User: The target is the uncharacterized 14.6 kDa protein in the sodA1 3' region of Leptolyngbya boryana: MQTLAQMDILVVDDDPDTRDLLRFMLEDEGAIVTVAPNAKEALSLLERELPKLLVSDVAMPEMDGFELIGRVRELPKGETLPAIALTAYAREEDRQAALRSGFNDYLTKPVDPLELIRLVQQYCLAFPPDA
The starting design is an 81-residue minibinder: STVRITIRFEGDDPEQLRQAVEWILSIAEWLGLDVEVRVEGDTVTIEIRGLSPIQAHAIRAWVRIIARMLGLEVRVEIEED
What is the site like?

Reply: The target's helices supply nonpolar Leu21, Phe24, Met25, Pro113, Leu114 and Ile117, along with Thr18 and acidic Asp17, Asp20, Asp28 and Glu29. Its loops add Asp15 and the stretch from Lys109 to Asp112. Every structure and outcome here is a computed view of the interface, not a laboratory measurement. The starting design has no reliably predicted position on the target.

User: Call the best design so far the parent, and compare each mutant with it. What is the impact of the binder substitution H57Q on binding strength?

Reply: Predicted binding strength is essentially unaffected. Whether the binder's second helix carries His57 or the neutral amide of Gln57, its placement stays uncertain, so there are no contacts to compare. The starting design remains the parent.

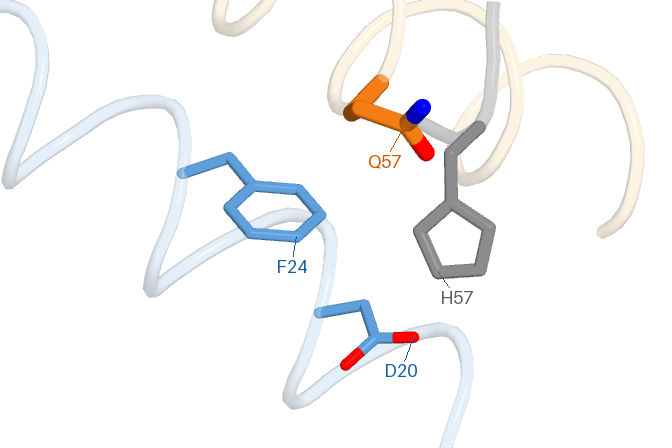
H57Q with target Asp20 and Phe24, showing the old side chain in gray, the new one in orange and target residues in blue. In every panel, a dashed line is a polar contact in that particular model; some don't hold up in repeat predictions, and the text doesn't count them.

User: How does A58F alter the interaction?

Reply: It leaves the modelled interaction much as it was. Replacing a methyl group on helix 2 with an aromatic side chain offers more nonpolar surface, but the binder still finds no convincing placement. Ala58 stays.

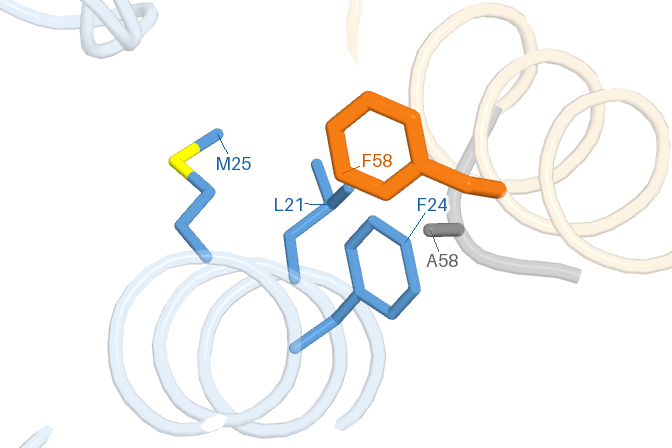
A58F with target Leu21, Phe24 and Met25.

User: Does H57K lose or gain affinity?

Reply: It gains a great deal of predicted affinity and becomes the parent. The binder now docks in a defined way, yet its Lys57 has no consistent partner on the target, so direct contacts don't explain the gain. A positive charge may suit this acidic site, which would fit the lack of benefit from neutral glutamine.

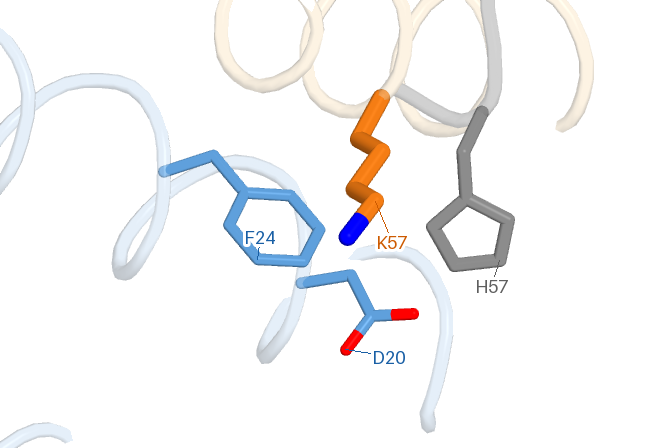
H57K with target Asp20 and Phe24.

User: Characterise the binding outcome of I66Y.

Reply: Severely impaired binding is predicted. Binder Ile66, on helix 2, makes no persistent target contact in this parent, but with tyrosine there the docking becomes uncertain again. Perhaps the larger ring cannot be accommodated. Ile66 is retained.

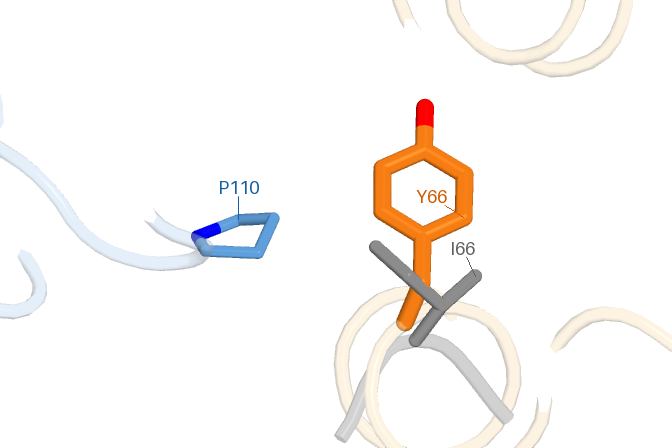
I66Y with target Pro110.

User: S26I: keep or toss?

Reply: Keep; predicted binding improves, and the parent now carries H57K+S26I. On binder helix 1, Ser26 has no regular contact with the target, whereas Ile26 just grazes target Asp112 and Pro113. Meanwhile, binder Ile27 loses its contact with Pro113. Such light contacts hardly explain the gain, though a nonpolar side chain may sit better beside the proline ring.

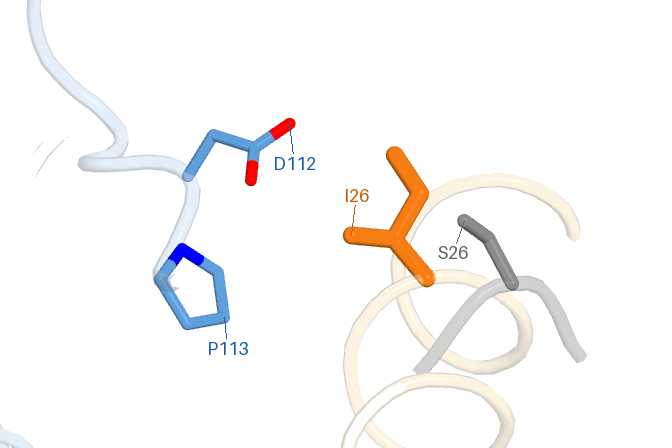
S26I with target Asp112 and Pro113.

User: Would I65N bind better or worse than the parent?

Reply: Far worse, by prediction. Ile65, on binder helix 2, rests against target Asp17 and Thr18, and Asn65 trades that packing for a hydrogen bond to Thr18. Binder Arg64 also loses its salt bridge to Asp17, and binder Trp62 leaves target Met25 and Val111. New contacts from binder Trp23 to target Val111 and Asp112, and from binder Ile27 to target Pro113, apparently don't compensate. Ile65 stays.

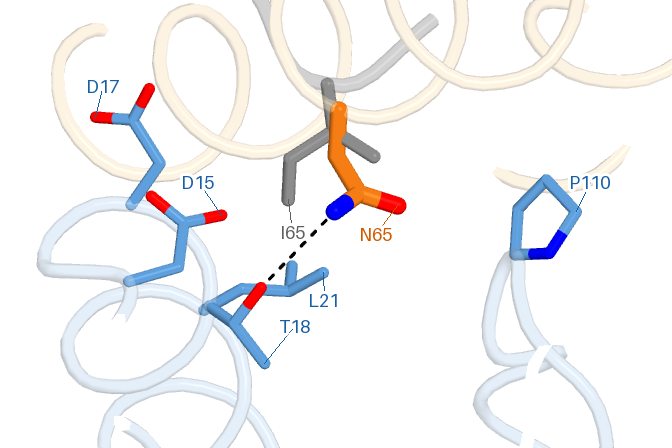
I65N with target Asp15, Asp17, Thr18, Leu21 and Pro110.

User: Identify the impact of W30F on binding strength.

Reply: Computed binding strength is about the same, so the parent keeps Trp30. From binder helix 1, that tryptophan spans target Phe24, Met25, Pro113, Leu114 and Ile117. The smaller Phe30 gives up Phe24 and Met25 but holds the rest, while binder Lys57 comes against target Asp20. The full reach of tryptophan seems dispensable.

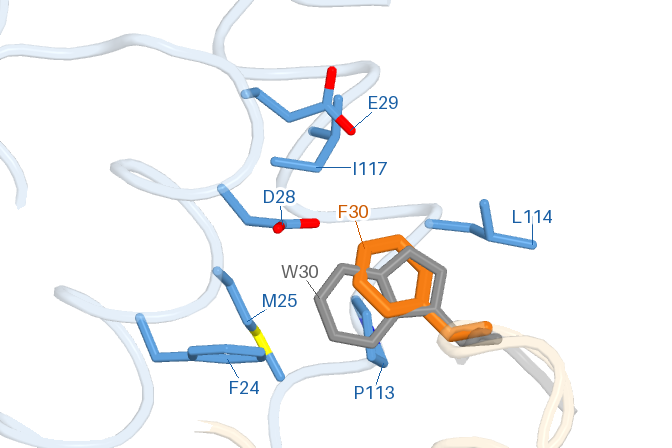
W30F with target Phe24, Met25, Pro113, Leu114 and Ile117.

User: State how I65T alters the interaction.

Reply: The modelled interaction is greatly diminished, and the mutant is dropped. Binder Thr65 still lies against target Asp17 and Thr18, as isoleucine does. Elsewhere, binder Gln55 loses target Phe24, while binder Trp23 and Met69 pick up target Asp112 and Lys109, respectively. These changes don't readily account for so large a loss. Since threonine and asparagine both fare badly, the position probably needs isoleucine's nonpolar bulk.

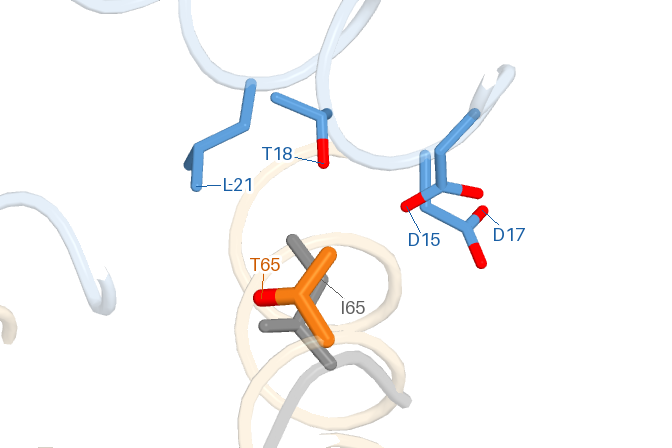
I65T with target Asp15, Asp17, Thr18 and Leu21.

User: Does W30Y lose or gain affinity relative to the parent?

Reply: It gains slightly in predicted affinity, making H57K+S26I+W30Y the parent. Binder Tyr30 keeps tryptophan's contacts with target Leu114 and Ile117, gives up Phe24, Met25 and Pro113, and forms a hydrogen bond to Glu29. Binder Trp62 also loses target Met25. As phenylalanine brings no benefit here, the small advantage plausibly comes from the hydroxyl reaching the acidic rim of the nonpolar patch.

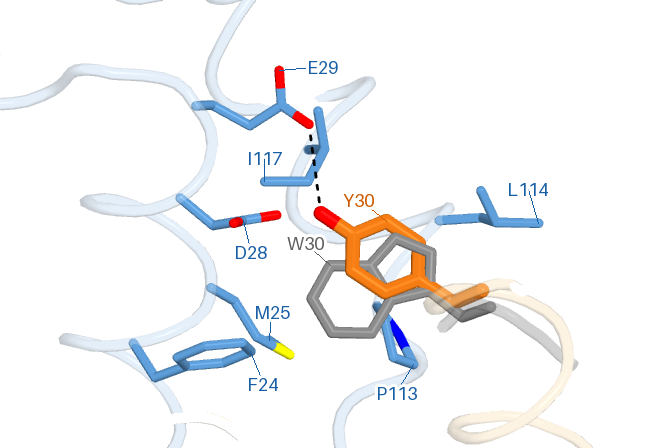
W30Y with target Phe24, Met25, Glu29, Pro113, Leu114 and Ile117.

User: What is the binding outcome of A61L?

Reply: Impaired binding is expected, so Ala61 stays. This alanine on binder helix 2 touches target Asp17, and leucine extends to Asp20 and Leu21 as well. Binder Trp62 regains target Met25 but leaves Pro110, binder Gln55 leaves target Phe24, and binder Tyr30 loses its hydrogen bond to target Glu29. The larger side chain may act as a wedge, adding local contact at the expense of the wider fit.

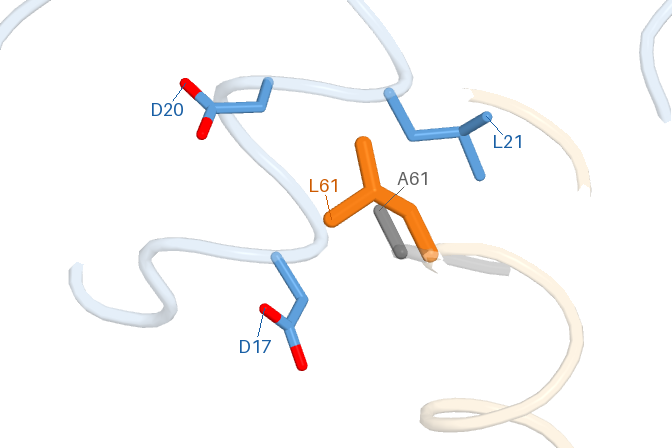
A61L with target Asp17, Asp20 and Leu21.

User: M69R: keep or toss, binding-wise?

Reply: Toss; predicted binding worsens sharply. Met69, near the end of binder helix 2, leans on target Pro110. Arg69 keeps that contact and adds a hydrogen bond to the backbone of target Lys109. Binder Tyr30 gains a hydrogen bond to target Asp28, and binder Ile65 reaches Pro110, but binder Lys57 now sits near the like charge of target Arg23. That repulsion, or the cost of holding a charged side chain against proline, may outweigh the added bonds.

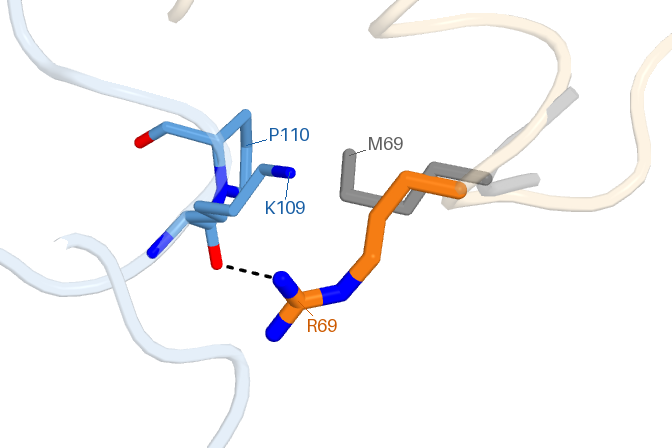
M69R with target Lys109 and Pro110.

User: Would M69F bind better or worse than the parent?

Reply: Better, according to the prediction, and the substitution joins the parent. Like methionine, binder Phe69 rests on target Pro110, and binder Tyr30 gains a hydrogen bond to target Asp28. That bond also appears with M69R, so it is no guarantee of improvement. A likelier reason is that a flat aromatic face suits the proline ring.

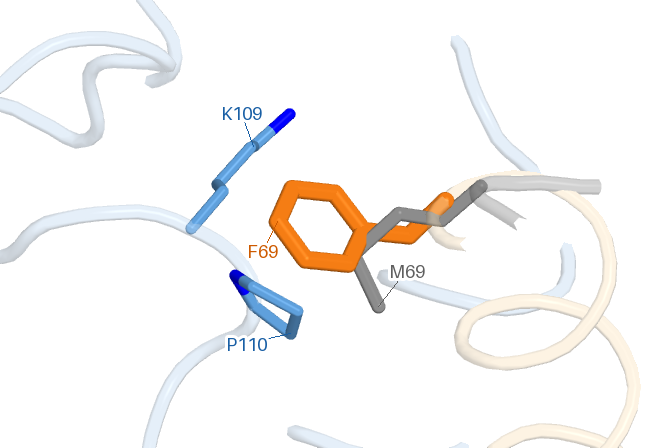
M69F with target Lys109 and Pro110.

User: What impact does I66F have on binding strength?

Reply: Predicted binding strength decreases steeply, so Ile66 stays. In this parent, binder Ile66 contacts target Pro110, and Phe66 does too. However, binder Trp23 comes away from target Pro110 and Asp112, and binder Tyr30 loses its bond to target Asp28. Binder Ile27 gains target Pro113, and binder Ile54 gains target Glu27 and Asp28. Together with I66Y, this suggests that an aromatic ring is too bulky here and disturbs the surrounding fit.

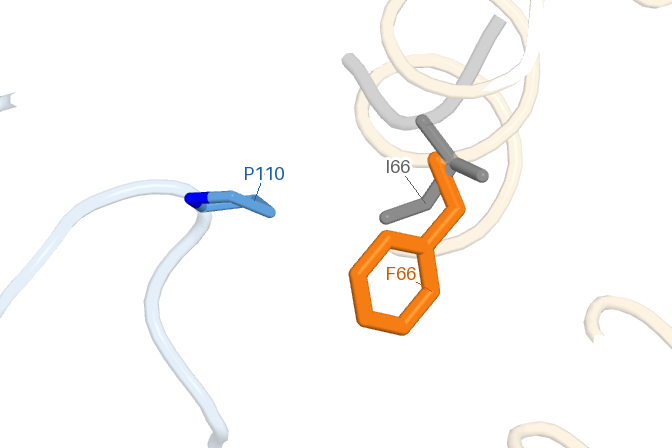
I66F with target Pro110.

User: How does Y30R alter the interaction?

Reply: The computed interaction is diminished, and the parent keeps Tyr30. Binder Arg30 still touches target Leu114, but tyrosine's hydrogen bonds to Asp28 and Glu29 vanish, with no salt bridge in their place. The binder shifts: its Trp23 leaves target Pro110 and Asp112, and its Leu31 leaves target Phe24, while its Ile27 meets target Leu114 and its Ile54 meets target Glu27 and Asp28. An aromatic ring seems to seat this position better than a flexible chain, even one of complementary charge.

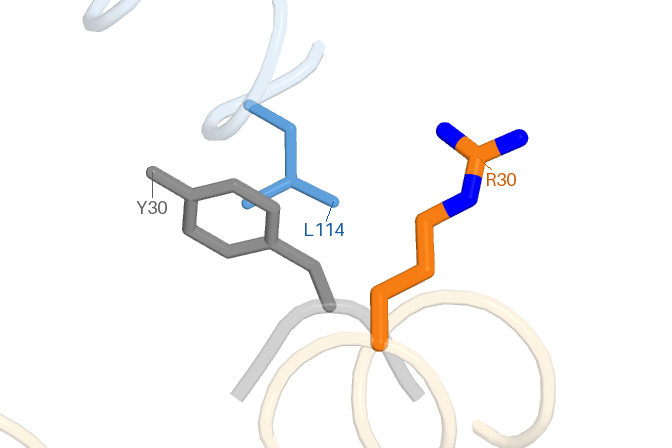
Y30R with target Leu114, the old binder laid onto the new pose.

User: Which design is best overall?

Reply: S26I+W30Y+H57K+M69F, which has a confidently modelled interface and is predicted to bind far better than the start: STVRITIRFEGDDPEQLRQAVEWILIIAEYLGLDVEVRVEGDTVTIEIRGLSPIQAKAIRAWVRIIARFLGLEVRVEIEED

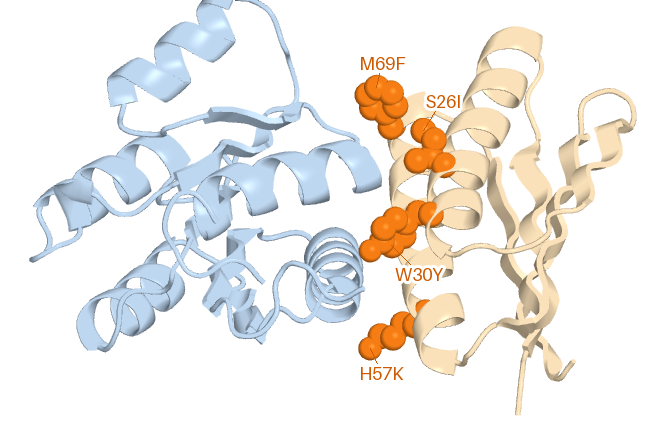
The whole final complex, with the target in pale blue, the binder in pale orange and side chains that differ from the start as orange spheres.

User: What does this target want from a binder?

Reply: The predictions favor nonpolar packing bordered by partners for the target's acidic residues. Binder Leu31, Ile54, Gln55 and Ala58 surround target Phe24. Binder Trp23, Trp62, Ile66 and Phe69 gather on target Pro110, with Trp62 also reaching target Leu21, Val111 and Pro113. Binder Arg64 and Arg68 form salt bridges with target Asp17, and Arg68 pairs with target Asp15 as well.

Among the binder positions varied, the predictions favor lysine at 57, isoleucine at 26, 65 and 66, a small alanine at 61 and phenylalanine at 69. Position 30 suits an aromatic ring, with a slight preference for tyrosine, which can hydrogen bond to target Asp28 and Glu29. They disfavor small polar residues at 65, aromatic rings at 66, leucine at 61 and arginine at 30 or 69. Although the site is acidic, added positive charge helps only at 57 among the places tried, and an extra contact is not expected to help if it unsettles the surrounding fit.